The target is the thiamine biosynthesis protein ThiS from Actinomycetes.

Target sequence: MVTIVVPSVWTADRRSYFTVQEGPLFEVLRRFVAQRPECRGRVFGADGEPLMFVNVSVDDRMVPRRERAGTVVPAGSTVILISPIAGG

Starting nanobody, numbered sequentially rather than by an antibody scheme: QVQLQESGGGLVQAGGSLRLSCAASERISSDSTLGWFRQGPGKEREFAAAISLKGGSTYYADSVKGRFTISRDNDKNTVYLQMNSLKPDDTAVYYCAAPFLPGNYISIYADFYEYWGQGTQVTVSS

Here is the predicted structure of the unmutated complex.
């Protein structure tokens, strides 16, 4: 299992912490959106690809955009999604 | 500087098994990742399998899933690739690789990895 951390403003109940099964980063993000469908438009574009403007961190390491498609999140990791609108 | 050395390659008939080893010149950090890549004749180097040493999580390319198993010894100085149900298409030079900095995630991209062994040849005959 991995922990997903999102901005609290994304969820109606202000929850920021979620748990999903580990694996390829894009599958981890899809599993999160499956738990919280109201977050789909904040994570994925209309083409089904992760939004270019969302920053992604795995265990305190920012994952550059070009590496994300090949990134696999191991069990016990924390994935943090950061919106640049809120922080730049 | 980490030096990696693969061993265990050879000639095997289709359906057979081989166990590859990757030995490191220094103790591999428990925060690190180790990957196996392979390069078949006339092909680019492709991802086969990787392990995150912190939690022992593994990931496999679809082409080897269910047939290959990556593992490590308790000293975490050697990583193994058990290859079962080998096919002629598995013929390749097999490389182990490690990233420059210890990391908690696995990458299927060769550019993520800085340190590479010299490779060990696996040949699967029909």
């Amino acid at each position: 299992m991995v922990t997903i951390v999102v901005p609290s403003v994304w969820t109606a109940d202000r929850r920021s912490y979620f748990t999903v099964q580990e694996g390829p980063l894009f599958e981890v993000l899809r599993r999160f959106v499956a738990q919280r469908p109201e977050c789909r438009g904040r994570v994925f574009g209309a083409d089904g690809e992760p939004l270019m403007f969302v920053n992604v961190s795995v265990d305190d390491r920012m994952v550059p955009r070009r590496e994300r498609a090949g990134t696999v999140v191991p069990a016990g990791s924390t994935v943090i999604l950061i919106s640049p609108i809120a922080g730049g | 500087q980490v030096q990696l050395q693969e061993s265990g390659g050879g000639l095997v008939q289709a359906g057979g098994s081989l166990r590859l080893s990757c030995a490191a010149s220094e103790r591999i950090s428990s925060d690190s990742t180790l990957g196996w890549f392979r390069q078949g004749p006339g092909k680019e180097r492709e991802f086969a399998a990787a392990i995150s040493l912190k939690g022992g999580s593994t990931y496999y390319a679809d082409s080897v899933k269910g047939r290959f198993t990556i593992s490590r010894d308790n000293d975490k100085n050697t990583v193994y690739l058990q290859m079962n149900s080998l096919k002629p298409d598995d013929t390749a030079v097999y490389y182990c690789a490690a990233p420059f900095l210890p990391g908690n995630y696995i990458s299927i991209y060769a550019d993520f990895y800085e340190y590479w062994g010299q490779g060990t040849q696996v040949t699967v005959s029909s």

All structures and binding outcomes here are computed estimates, and none has been measured.

## Mutant 1: S107→N

With S107→N, predicted binding suffers. The CDR3 serine only grazes target G70, whereas asparagine rests against it and hydrogen-bonds to the backbone of target E67. Binder Y105 and F112 also gain contact with E67, but binder Y109 loses its packing there and its hydrogen bond to G70. Disturbing Y109 may cost more than the new contacts repay.

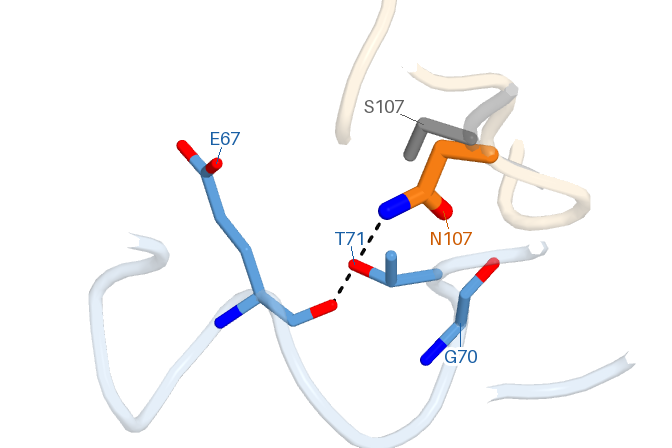
S107→N, with the old side chain in gray, the new one in orange, and target E67, G70 and T71 in blue. Throughout, dashed lines are the polar contacts of just the one model drawn; the text follows the consensus of the predictions, so the two can differ.

## Mutant 2: S107→R + I108→S

Modelled with the target, S107→R + I108→S is seemingly a much weaker binder and has no reliable placement. In the current lead, CDR3's I108 lies against target G70, and their backbones hydrogen-bond. Serine removes that nonpolar bulk while arginine may crowd the neighbouring position, so either could be responsible.

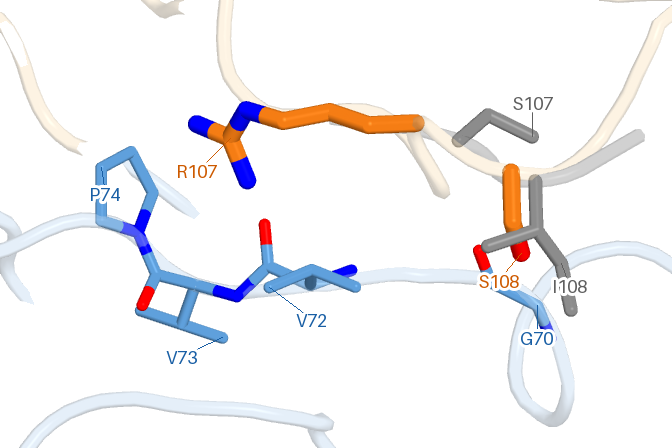
S107→R + I108→S laid onto the earlier design's pose, with target G70 and V72 to P74.

## Mutant 3: P102→E + I108→S

P102→E + I108→S is predicted to associate far less readily than the current lead, and its position is uncertain. The backbone of CDR3's P102 hydrogen-bonds to target R61. Glutamate could pair with that arginine, but it gives up proline's rigidity, and the isoleucine at 108 is again missing.

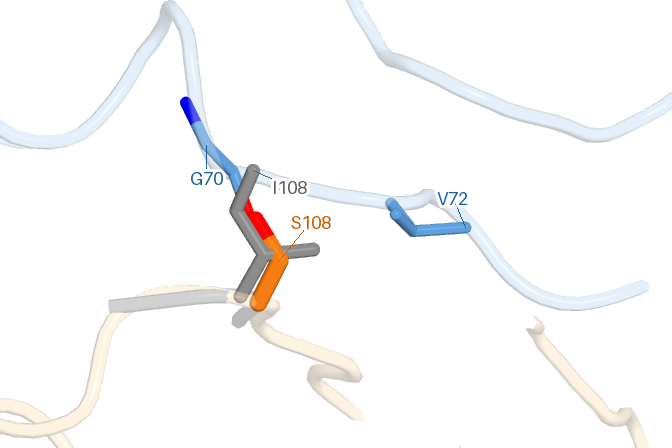
I108→S laid onto the earlier design's pose, beside target G70 and V72.

## Mutant 4: Y59→G + L101→I

For Y59→G + L101→I, predicted binding falls sharply, leaving no dependable pose. Y59 in CDR2 covers target P24 and V72, while L101 in CDR3 only brushes target R61. Stripping the ring from a nonpolar patch seems likelier to matter than exchanging similar aliphatic residues.

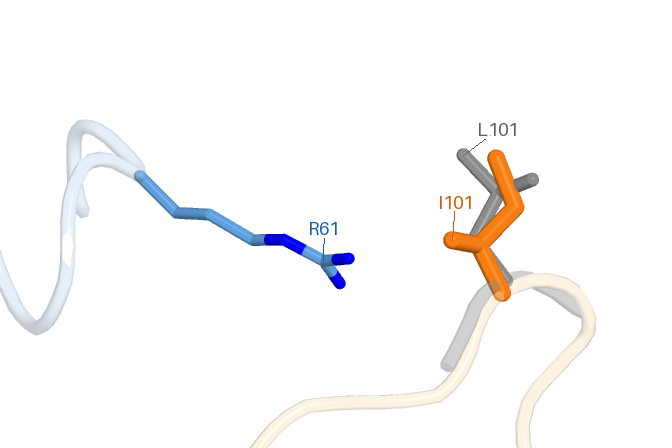
L101→I laid onto the earlier design's pose, near target R61.

## Mutant 5: F100→K + L101→R

The modelled F100→K + L101→R variant appears to be a stronger binder and becomes the current lead. Binder position 100 has no consistent target contact before or after, and 101 loses its faint touch on target R61. The contacts do not explain the gain.

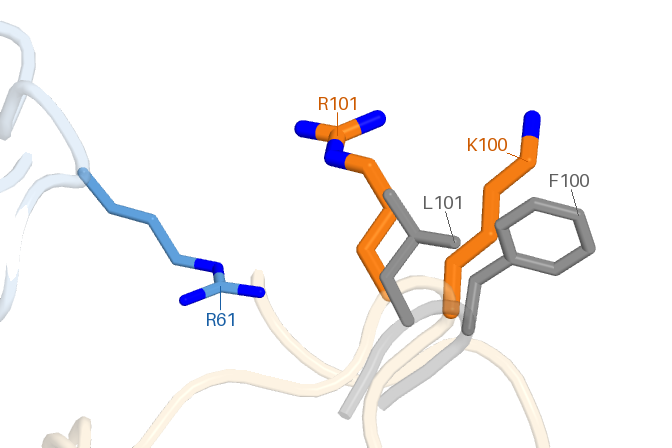
F100→K + L101→R, shown with target R61.

## Mutant 6: I106→W + Y109→M

I106→W + Y109→M is expected to associate far less readily, and the model cannot place it with confidence. In the current lead, CDR3's I106 sits against target V72 with a hydrogen bond between their backbones, and Y109 spans target E67, A69 and G70. Tryptophan may be too large, and methionine lacks tyrosine's flat face and hydroxyl.

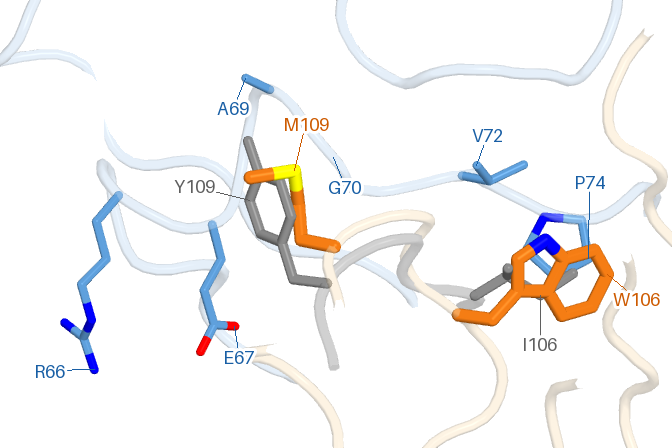
I106→W + Y109→M, with target R66, E67, A69, G70, V72 and P74.

## Mutant 7: Y59→S + I108→Y

With Y59→S + I108→Y, predicted binding suffers badly, and no trustworthy pose emerges. Serine is probably too short to cover target P24 and V72, while a ring at binder position 108 may hinder the backbone's close approach to target G70.

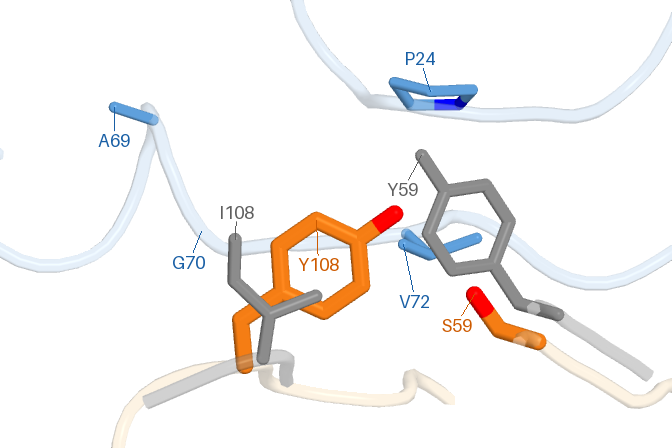
Y59→S + I108→Y, with target P24, A69, G70 and V72.

## Mutant 8: Y59→N + N104→F

In the model, Y59→N + N104→F looks a far weaker binder, with no settled position. CDR3's N104 hydrogen-bonds to target D59 and S77 in the current lead, which a phenylalanine side chain cannot do. Asparagine at binder 59 meanwhile offers a polar group to a nonpolar patch, so both edits plausibly hurt.

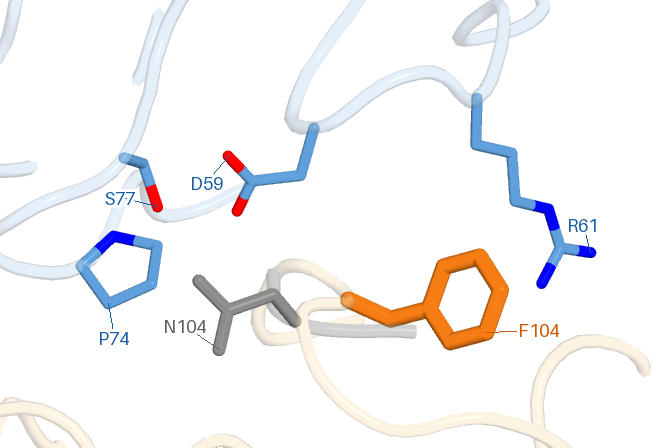
N104→F, with target D59, R61, P74 and S77.

## Mutant 9: S52→G + I106→P

S52→G + I106→P is predicted to associate much less readily, and its docking is unresolved. Glycine removes the CDR2 side chain that touches target P74. Proline has no amide hydrogen and restricts the backbone, which could disrupt the pairing of binder 106 with target V72.

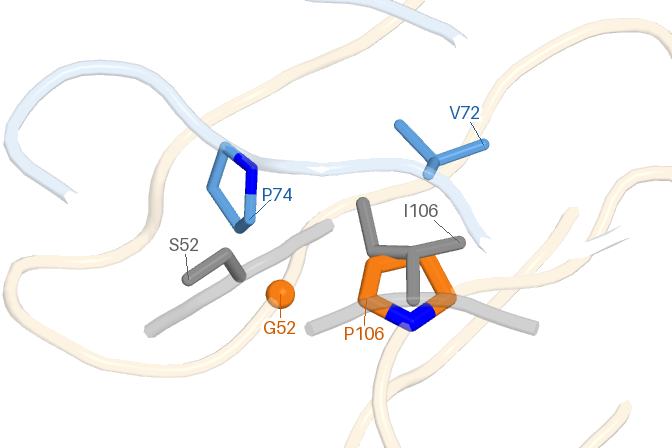
S52→G + I106→P, beside target V72 and P74.

## Mutant 10: Y59→M + I108→N

For Y59→M + I108→N, predicted binding drops steeply, again without a credible pose. Methionine stays nonpolar but has no ring to lay over target P24 and V72, and asparagine puts a polar amide beside target G70. This mutant cannot separate the two effects.

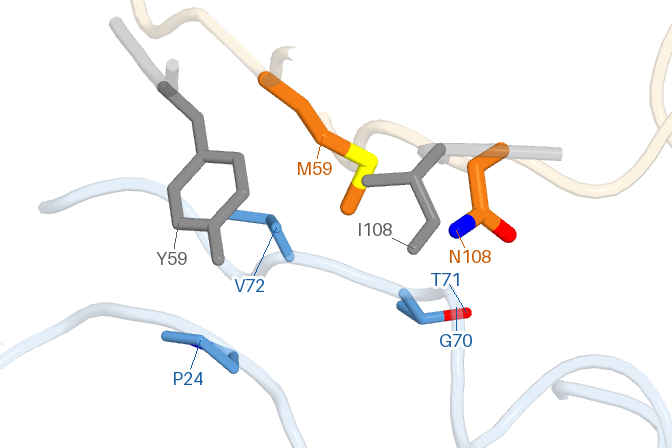
Y59→M + I108→N, with target P24, G70, T71 and V72.

## Mutant 11: Y59→F

Modelled in complex, Y59→F seems about the same as a binder, so the current lead keeps its tyrosine. Phenylalanine covers the same target residues, P24 and V72. The ring apparently does the work, and the hydroxyl is dispensable.

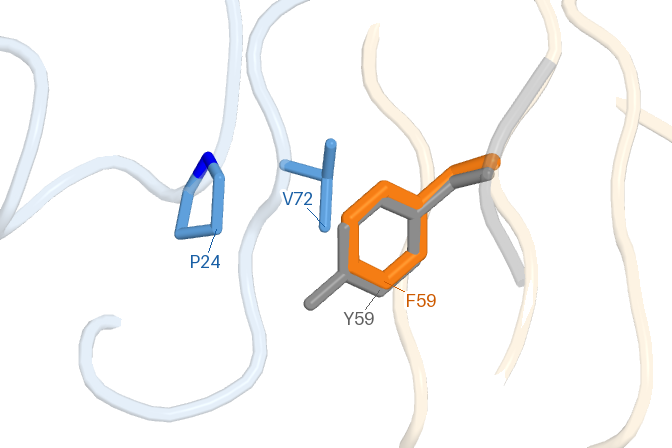
Y59→F, next to target P24 and V72.

## Mutant 12: Y109→H + F112→N

Y109→H + F112→N is expected to associate less readily than the current lead. Histidine still meets target G70 but loses tyrosine's hydrogen bond to it and the packing against target E67 and A69. Asparagine at CDR3 position 112 engages E67 more than phenylalanine does, apparently too little to compensate.

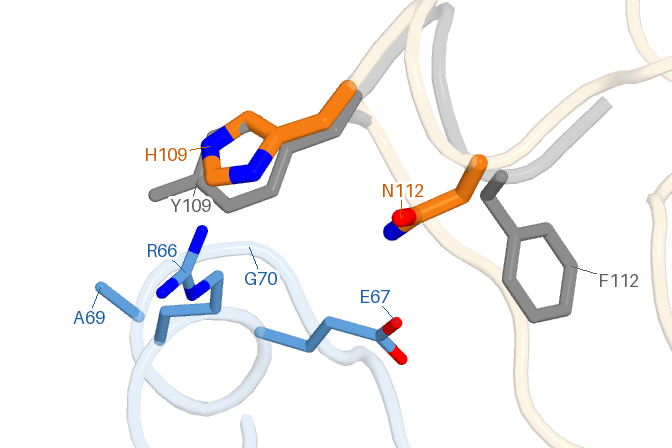
Y109→H + F112→N, with target R66, E67, A69 and G70.

## Mutant 13: S52→E + F112→E

With S52→E + F112→E, predicted binding declines greatly, and the complex has no reliable geometry. One glutamate replaces the small serine against target P74, and the other replaces a ring that skims target E67. Crowding at the first site and charge repulsion at the second are both possible.

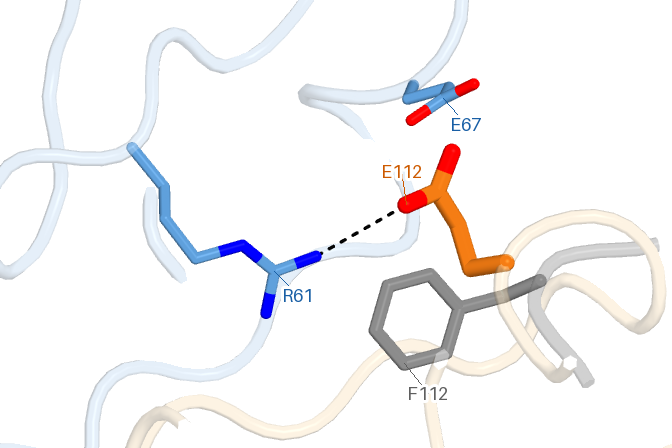
F112→E, with target R61 and E67.

## Mutant 14: S57→Q + Y109→N

The modelled S57→Q + Y109→N variant appears to be a much weaker binder. In CDR2, glutamine keeps serine's contact with target P74 but loses its hydrogen bond to the target A75 backbone, and binder S52 slips off P74. Asparagine at 109 only skims target R66, E67 and G70, again suggesting that this surface favors a broad side chain.

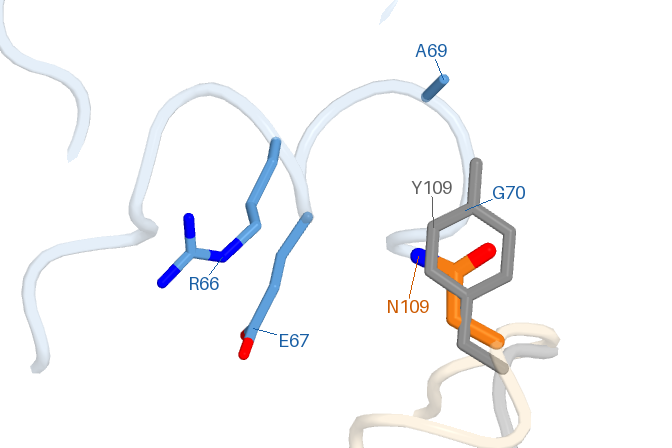
Y109→N, with target R66, E67, A69 and G70.

## Mutant 15: S57→Y + I106→L

S57→Y + I106→L is predicted to associate more readily and becomes the current lead, retaining K100 and R101. Tyrosine gives up the hydrogen bond to target A75 but spreads over target E22, P74 and A75, while binder S52 loses contact with P74. Leucine preserves both the packing and the backbone bond with target V72. The wider aromatic contact may explain the gain, though neither edit is tested alone.

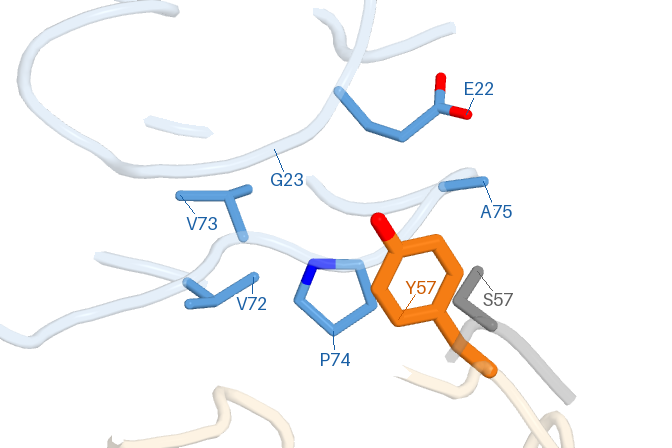
S57→Y, with target E22, G23 and V72 to A75.

## Mutant 16: I108→N

For I108→N alone, predicted binding suffers severely. Asparagine keeps the packing and backbone bond with target G70, but its neighbours shift. Binder Y59 leaves target P24 and gains G70, binder Y109 reaches target R66, and binder N104 loses its hydrogen bonds to target D59 and S77. Isoleucine therefore seems to hold the wider interface in position.

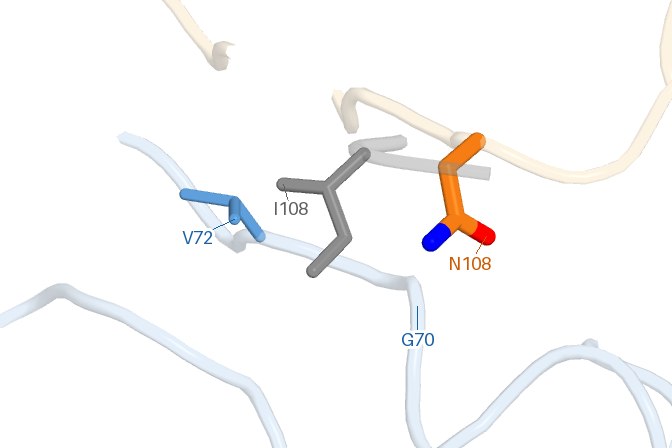
I108→N, beside target G70 and V72.

## Mutant 17: Y59→L + I108→S

Modelled with the target, Y59→L + I108→S seems a far weaker binder, and its placement is doubtful. Leucine offers target P24 and V72 a nonpolar surface but no ring. Its own effect is unclear, since serine at binder 108, beside target G70, may alone account for the loss.

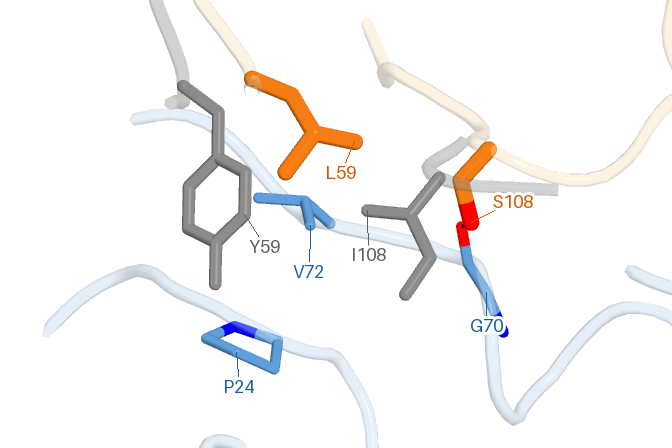
Y59→L + I108→S, with target P24, G70 and V72.

## Mutant 18: G103→T

G103→T is expected to associate more readily and is carried into the current lead. Both glycine and threonine at this CDR3 position only graze target R61, so the contacts offer no explanation. Threonine might help by making the loop less flexible.

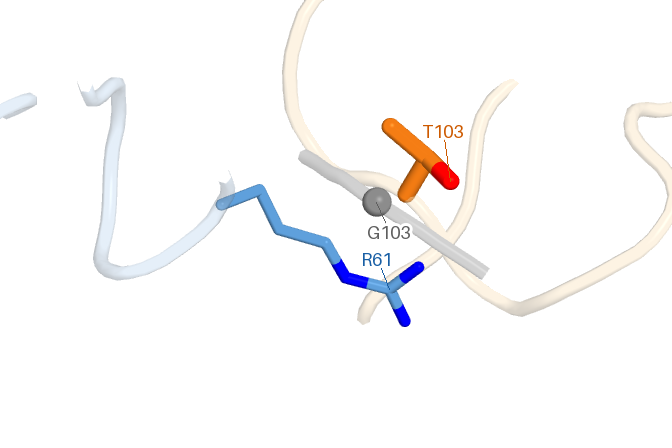
G103→T, near target R61.

## Mutant 19: R101→D + Y105→K

With R101→D + Y105→K, predicted binding weakens. Despite its complementary charge, aspartate only brushes target R61, as arginine does. Lysine keeps the CDR3 tyrosine's contacts with target V58, V63 and T71 but loses R61, perhaps because a positive side chain suits that arginine less well than a ring.

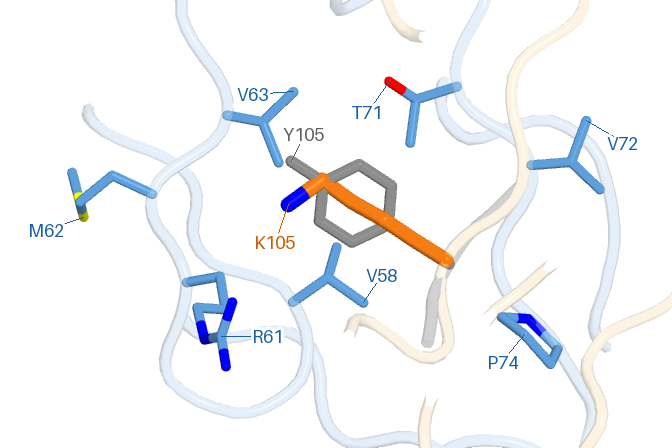
Y105→K, with target V58, R61, V63 and T71 among the surrounding residues.

## The overall best design

Mutant 18 is the best, carrying S57→Y + F100→K + L101→R + G103→T + I106→L. It is predicted to bind far better than the starting nanobody, with a confidently modelled interface.

Final sequence: QVQLQESGGGLVQAGGSLRLSCAASERISSDSTLGWFRQGPGKEREFAAAISLKGGYTYYADSVKGRFTISRDNDKNTVYLQMNSLKPDDTAVYYCAAPKRPTNYLSIYADFYEYWGQGTQVTVSS

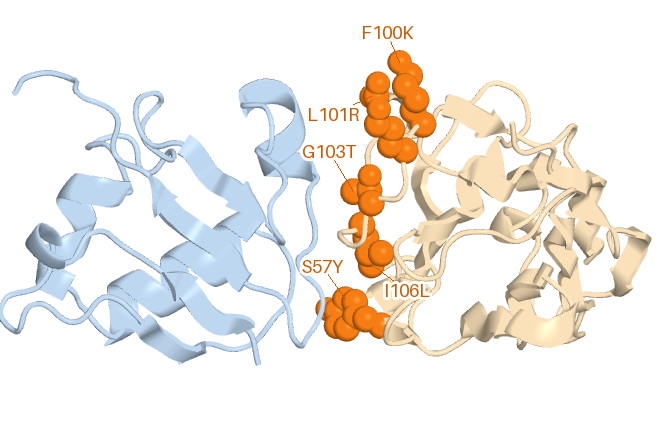
The final complex, with the target in pale blue, the binder in pale orange and the changed side chains as orange spheres.

## What the target wants

The predictions favor a CDR3 that pairs its backbone with target G70 and V72, using isoleucine at binder 108 and leucine or isoleucine at 106. Around this they favor aromatic residues: Y105 over target V58, R61, V63 and T71, Y109 over target E67, A69 and G70, and tyrosine or phenylalanine at binder 59 over target P24 and V72. The best design also sets Y57 against target E22 and P74, keeps a small S52 beside P74, and hydrogen-bonds to target R61 through the P102 backbone and to target D59 through N104. Binder K100, R101 and T103 accompany predicted gains despite little direct contact.

The clearest edits to avoid are asparagine at binder 107 or 108, each unfavorable on its own. The predictions also disfavor mutants that remove the ring at 59, replace Y105 or Y109, or put proline or tryptophan at 106, although that evidence comes only from paired edits.